# Varying a nanobody against a Hymenobacter monooxygenase

Our target is an antibiotic biosynthesis monooxygenase from Hymenobacter.

Target sequence: MKEDPRICLTVHYWAQSGRSAEVIAFLRMVALGNAQEPGMLDFQVYQAECDPHRILVYEVFVDQAGLDAHRASDHYDTYVRGGVFPLLRERTVEAYRPAFYQP

Starting nanobody, numbered sequentially along the chain: QVQLVESGGGLVQAGDSLRVSCAGSGFIFRLFGMGWFRQAPGKEREFVASISEDGTIYYADSVRGRFTISRDNAESMMYLQMNSLKPEDTAVYYCAAKVLLGGTPLEEDEVNYWGQGTQVTVSS

Predicted structure:
Amino acid sequence: MKEDPRICLTVHYWAQSGRSAEVIAFLRMVALGNAQEPGMLDFQVYQAECDPHRILVYEVFVDQAGLDAHRASDHYDTYVRGGVFPLLRERTVEAYRPAFYQP
Amino acid sequence: QVQLVESGGGLVQAGDSLRVSCAGSGFIFRLFGMGWFRQAPGKEREFVASISEDGTIYYADSVRGRFTISRDNAESMMYLQMNSLKPEDTAVYYCAAKVLLGGTPLEEDEVNYWGQGTQVTVSS
């Protein structure tokens, strides 16, 4: 546990009314930029079945430096800070460490 | 960092033509609908024209038939050709971008990125 440096995040976005398709479009542009990041291990975007304005992002970074590089990237600044955040009612982030995984 | 940089404004006489341009950088230009707004002194900013990512175009009634919007995705440019200019066209013209504009006119409160504006002045 202490020897596994990976950082897993769950990010919950609540889009403003009628703006969820734009949030997802910006997240797709983030995903395209993520291909340039060696520290990004996984990036998945889900839309809740019961409420289309609720969006879950699941992220795994190789370590803290990988997360820091992601948050400092041009595509994060352009598409997350400049794109997604203005369209939200609310967001929360929770961090996790791997407990175990099944390949 | 996103930049939308307008150019081509100036002083012209009524009846003249003028072309203003908007250069986009720092974002994937072809994935955004683009548009022009303008603001005259003492007035609220108003819609002029928009062009969607797939080429759907809208004009404000006051400019239809006189103004032509276009875009060049390869150069990340948008243009507004303004013909038969009138003194009431005097304003600061702003470039605007919105993701997933689609088949509706661009709404001011839905714009993701704004330019700084270029002044167009039409003397009588």

Every structure and every change in binding here is a computer prediction, with no measurement behind it.

## 1. G26T/I28V/L31E/N112R

Our baseline, the best design so far, is the starting nanobody. In its CDR1 loop, G26 and I28 make backbone hydrogen bonds to the target's T78 and Y79, respectively, while I28 and L31 lean on target M29. In CDR3, N112 rests against target F26.

With these four substitutions, the nanobody is far less likely to bind, by the model, and no reliable pose emerges. Putting charges beside hydrophobic M29 and F26 could be costly, but we cannot separate the effects.

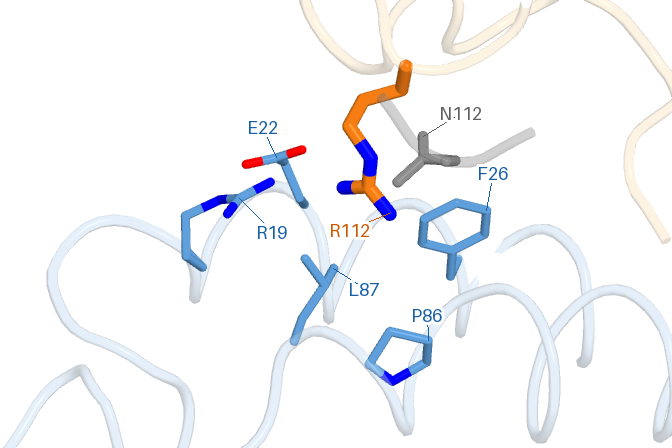
N112R near target R19, E22 and F26, with the old side chain in gray, the new one in orange and target residues in blue. The close-ups each come from a single predicted structure, whose polar contacts are dashed; the discussion ignores those that don't recur across predictions.

## 2. F27L/F32Y/L100I/Y113F

Here we change three aromatics and a leucine. Binder F27 sits against target Y79, F32 against F26 and M29, and L100 against A21, E22 and A25. Binder Y113 covers target F26 and G82 and hydrogen-bonds to the backbone of T78.

The combination is predicted to be very harmful, and the model cannot place the nanobody with confidence. Each swap looks conservative on paper, yet at least one, or their combined effect, is poorly tolerated.

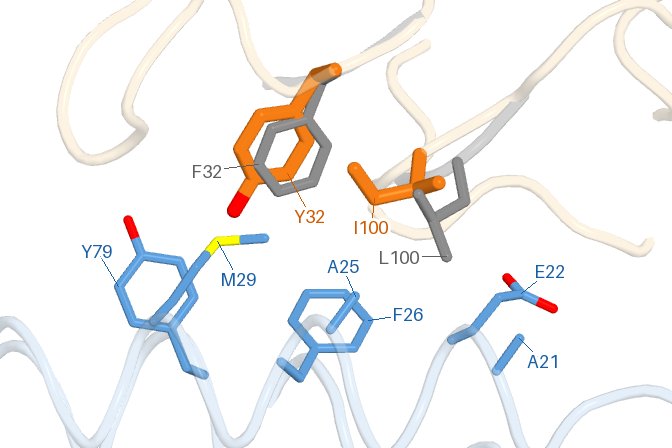
L100I and F32Y, laid onto the baseline pose, with target A21, E22, A25, F26 and M29.

## 3. L100W

Now take a single substitution. L100, in the binder's CDR3, lies on a target helix at A21, E22 and A25, and we replace it with tryptophan.

By the model, binding becomes much less likely. With no trustworthy pose we can only infer a reason: alanines leave the helix backbone close to the surface, and leucine may fit there in a way that a broad, rigid ring cannot.

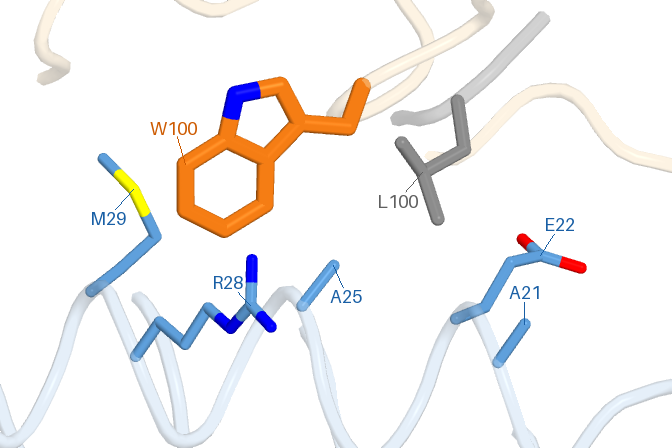
L100W with target A21, E22, A25, R28 and M29.

## 4. L31W

Let's try the same swap in CDR1, where binder L31 touches target M29.

This one is predicted to be harmless, with about the same result as the baseline. The tryptophan keeps the M29 contact and also reaches target R28, which suggests that position 31 has room to spare. The extra contact brings no clear advantage, so we keep leucine.

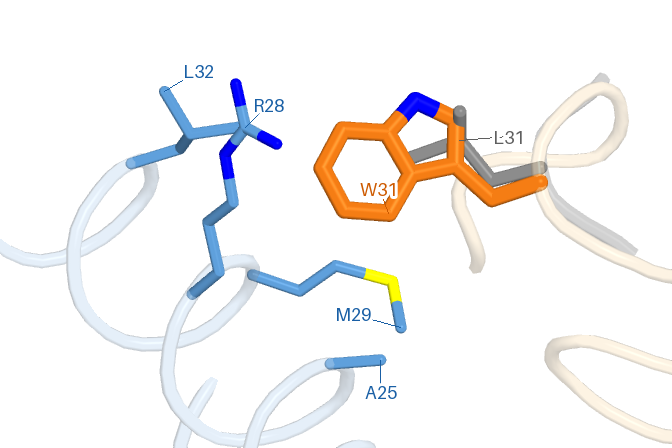
L31W with target A25, R28, M29 and L32.

## 5. F27G/I28Q/L31I/E110S

This variant alters binder F27, which meets target Y79, along with I28 and L31, which meet M29. It also replaces CDR3's E110, which lies against target R19 and forms a backbone hydrogen bond with it.

The prediction is of serious harm, with no dependable pose. Glycine removes a ring and glutamine makes a hydrophobic position polar, so CDR1 may lose too much of its nonpolar surface. No one substitution can be blamed.

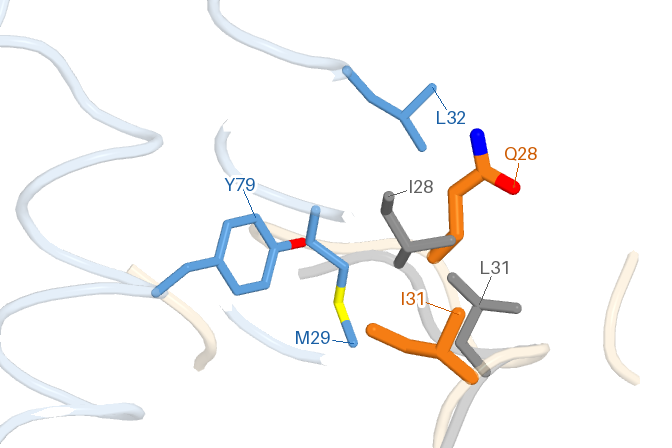
I28Q and L31I, laid onto the baseline pose, with target M29, L32 and Y79.

## 6. L31F/L100I/N112L/Y113S

Next we change L31, the binder's contact with target M29, and L100, on the helix around target A25. We also change N112 and Y113, which both touch target F26.

The model finds this variant far less likely to bind and settles on no convincing arrangement. Serine gives up the ring that covers target F26 and G82, a plausible cost. L100I also appears in variant 2, but we have not seen it alone.

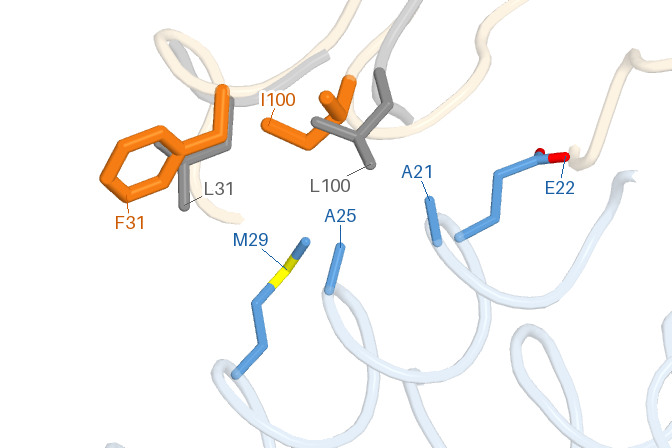
L100I and L31F, laid onto the baseline pose, with target A21, E22, A25 and M29.

## 7. F27W

Binder F27 rests on target Y79. What happens if we enlarge its ring system?

The substitution is predicted to be harmful. The tryptophan only grazes target M29 and Y79, and the neighboring binder I28 loses its backbone hydrogen bond to Y79. Binder E110 lets go of target R19, while Y113 gains contact with target T78. My reading is that the extra bulk shifts CDR1 without finding a good seat of its own.

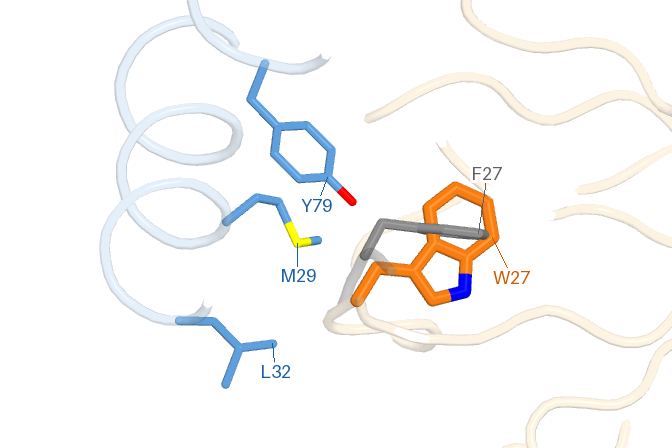
F27W, with the old binder laid onto the new pose, beside target M29, L32 and Y79.

## 8. K98H

K98, in the binder's CDR3, has mixed surroundings: it forms a salt bridge with target E22 but sits near the like charge of target R19. We substitute histidine, which is shorter and mostly neutral.

That leaves the nanobody less likely to bind, by the model. Histidine still touches E22, but the salt bridge is gone. Binder N112 gains a hydrogen bond to E22, and V99 takes over from L100 at target A25, while E110 loses R19. The salt bridge seems to be worth more than relief from the repulsion.

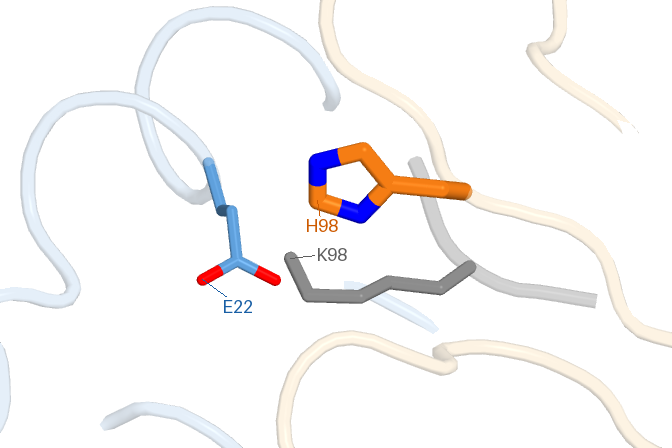
K98H with target E22.

## 9. I28L/F32M/N112M/Y113W

All four of these binder positions touch the target's hydrophobic surface. I28 and F32 meet target M29, and F32, N112 and Y113 meet target F26.

The set is predicted to be very harmful, and no credible pose results. All the replacements are hydrophobic, so greasiness alone does not appear to be enough. Shape probably matters, though we cannot say at which position.

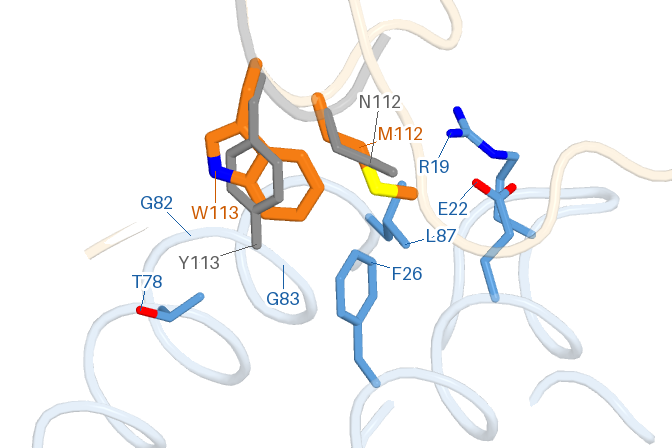
Y113W and N112M, laid onto the baseline pose, with target E22, F26, T78, G82 and G83.

## 10. F27L

We return to binder F27, against target Y79, and this time substitute leucine with no other change.

By the model, this variant is more likely to bind, and it becomes our baseline. Leucine only brushes target T78 and Y79. Binder Y113 gains contact with T78, and E110 loses its hold on target R19.

Those last two shifts also occur with F27W, so they do not explain the gain. One difference is that I28 keeps its backbone hydrogen bond to Y79 here, and perhaps a smaller hydrophobic residue lets the loop settle better. Notice that F27L is also part of variant 2: a combination can hide a useful substitution.

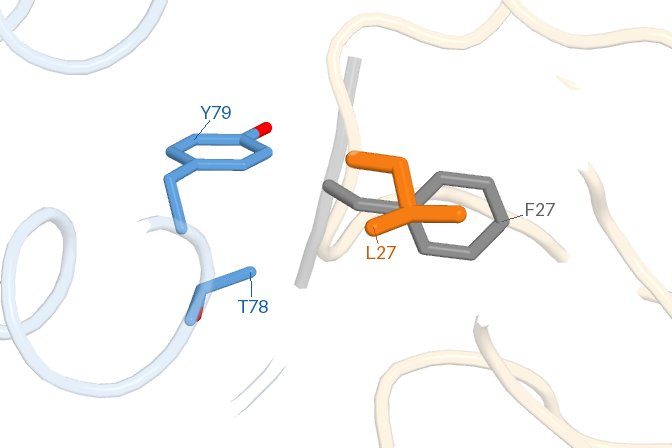
F27L with target T78 and Y79.

## 11. L27W/L31G/L100Q/N112G

On the new baseline, binder L27 skims target T78 and Y79, L31 touches M29, L100 lies along A21, E22 and A25, and N112 meets F26. We replace all four.

Binding is now far less likely, by the model, which offers no firm pose. Tryptophan at 27 is already unfavorable alone, the glycines remove contacting side chains, and glutamine puts a polar group beside the alanines. Any of these could contribute.

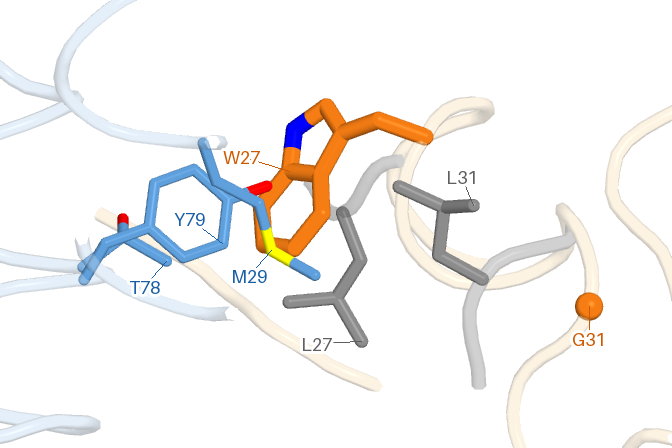
L27W and L31G, laid onto the baseline pose, with target M29, T78 and Y79.

## 12. L100F

Binder L100 still lies on target A21, E22 and A25. Phenylalanine gives us a smaller ring than the tryptophan we tried here.

It too is predicted to be very harmful, and the pose is uncertain. Both aromatics now fare badly on their own, and every combination that replaces L100 does too. This patch appears to favor leucine's particular size and branching.

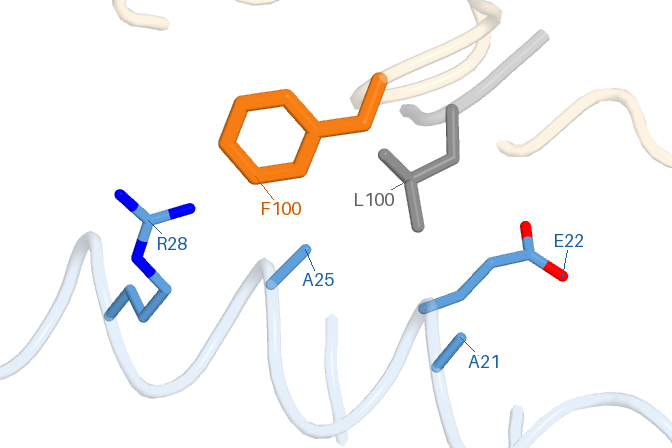
L100F with target A21, E22, A25 and R28.

## 13. I57T/Y58N/E110G/Y113F

I57 and Y58, in the binder's CDR2, have no lasting contact with the target, and E110 now only grazes target R19. Binder Y113 lies on target F26, T78 and G82, with its hydrogen bond to the T78 backbone.

Together, the substitutions are predicted to be helpful, and we carry all four forward as the baseline. T57 and N58 stay clear of the target, and G110 lightly touches target R19 and E22. F113 keeps the ring contacts without the hydrogen bond, so the hydroxyl appears dispensable here. Removing a negative charge near E22 might help, but the contacts give no clear explanation, and no single substitution earns the credit.

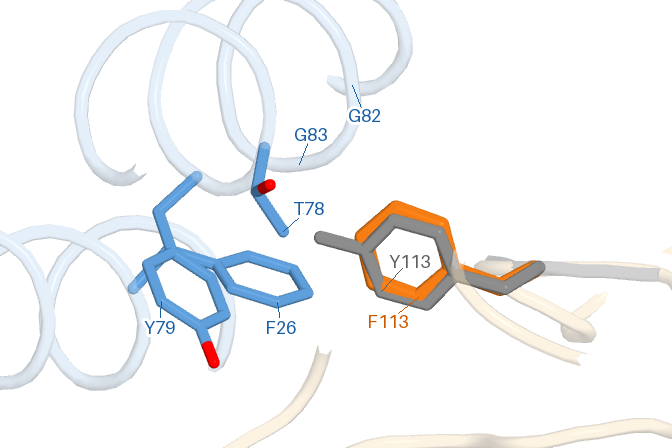
Y113F with target F26, T78, Y79, G82 and G83.

## 14. V99M

Binder V99, in CDR3, nestles against target E22 and F26. Methionine is also hydrophobic, but longer and more flexible.

The result is a nanobody much less likely to bind, by the model. M99 keeps those contacts and adds target A25, but CDR1 shifts. Binder I28 stops resting on target Y79 and F32 leaves target M29, although G26 gains a backbone hydrogen bond to Y79. A larger residue at 99 may disturb how the two loops sit together on the target.

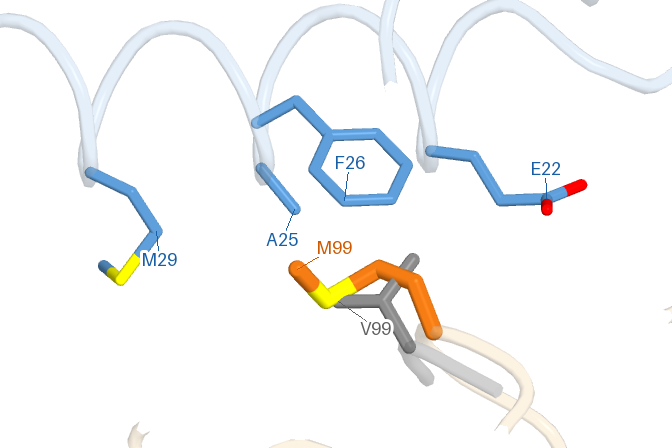
V99M with target E22, A25, F26 and M29.

## 15. L27D/I28L/L31V/G110D

Binder I28 touches target M29 and Y79 and makes a backbone hydrogen bond to Y79. L31 also meets M29, while L27 skims target T78 and Y79, and G110 skims R19 and E22.

Changing all four is predicted to do a great deal of harm. D110 forms a salt bridge with R19, and V31 holds on to M29. However, D27 has no stable contact, and L28 lies on target M29 and L32, having lost Y79 altogether. The new salt bridge seemingly cannot make up for CDR1 leaving Y79, though the individual effects remain entangled.

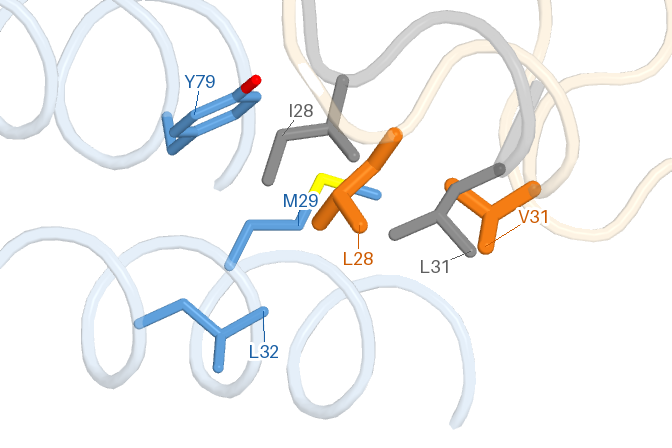
I28L and L31V with target M29, L32 and Y79.

## 16. N112R

In the baseline, binder N112 hydrogen-bonds to target E22 and rests against target F26. Arginine, which we saw in variant 1, now comes alone.

By the model, the chance of binding falls sharply, and no reliable pose remains. Arginine could in principle pair with E22, but it is long, and it adds positive charge to a region already holding binder K98 and target R19. Crowding and repulsion are both plausible.

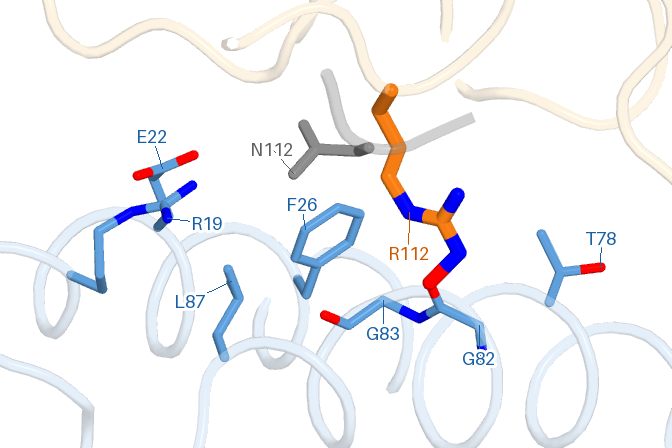
N112R with target R19, E22, F26 and L87.

## 17. V99I

We go back to binder V99, against target E22 and F26. Isoleucine keeps valine's branching and adds just one carbon.

Even this is predicted to be very harmful. Like methionine, isoleucine reaches target A25, and binder G26 gains a backbone hydrogen bond to target Y79. Meanwhile binder I28 and F32 both lose Y79, including I28's hydrogen bond. With two larger residues unsettling CDR1 in similar ways, we can infer that space at 99 is tight.

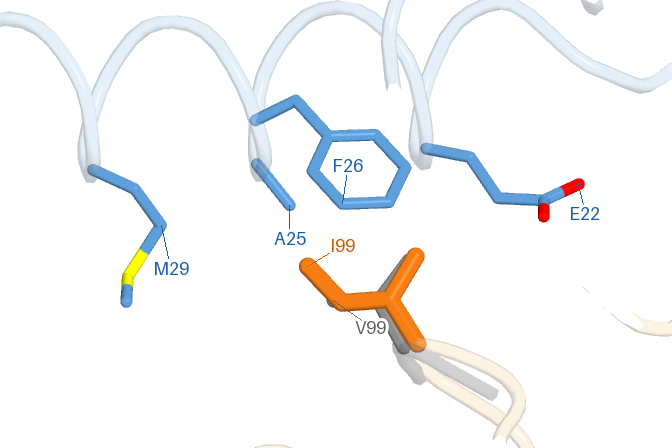
V99I with target E22, A25, F26 and M29.

## 18. G26A

Binder G26, in CDR1, now makes only glancing contact with target T78 and Y79. Alanine adds a methyl group.

The model rates this variant far less likely to bind. Alanine makes no persistent contact, and binder I28 loses both target M29 and Y79, hydrogen bond included. Binder Q3 gains a hydrogen bond to T78 and L27 settles on Y79, apparently without compensating. Glycine can adopt backbone angles that other residues resist, and the loop may need that freedom to position I28.

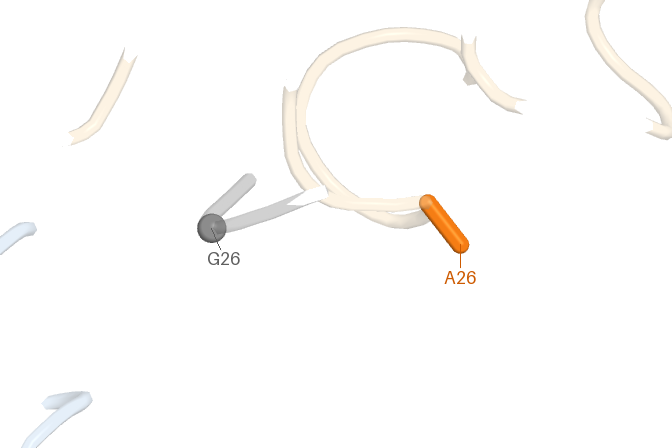
G26A, with the old binder laid onto the new pose and no target residue near enough to be drawn.

## What this target wants from a binder

The best design is variant 13, which carries F27L/I57T/Y58N/E110G/Y113F. By the model, it is far more likely to bind than the starting nanobody, although its predicted interface is only moderately confident.

Its sequence: QVQLVESGGGLVQAGDSLRVSCAGSGLIFRLFGMGWFRQAPGKEREFVASISEDGTTNYADSVRGRFTISRDNAESMMYLQMNSLKPEDTAVYYCAAKVLLGGTPLEEDGVNFWGQGTQVTVSS

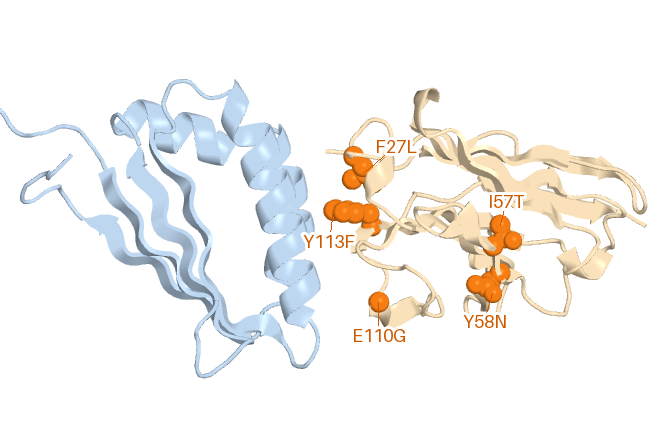
The whole final complex, with the target in pale blue, the binder in pale orange and side chains that differ from the start as orange spheres.

The predictions favor a close hydrophobic fit over the target's helices, around F26, M29 and Y79. In the binder's CDR1, I28 meets M29 and Y79, with a backbone hydrogen bond to Y79, and F32 spans this same patch. Glycine at 26 and leucine at 27 seem to support that arrangement, while position 31 accepts leucine or tryptophan against M29.

In CDR3, the predictions favor compact valine at 99, leucine at 100 against target A21 and A25, and an aromatic ring at 113 over target F26, T78 and G82. Target E22 supplies the polar anchor, with a salt bridge to binder K98 and a hydrogen bond to N112.

They argue against added bulk at binder positions 26 and 99, tryptophan at 27, aromatics at 100, arginine at 112 and giving up the K98 salt bridge. Above all, they favor keeping I28 seated on target Y79: in these variants, new contacts elsewhere never make up for displacing it.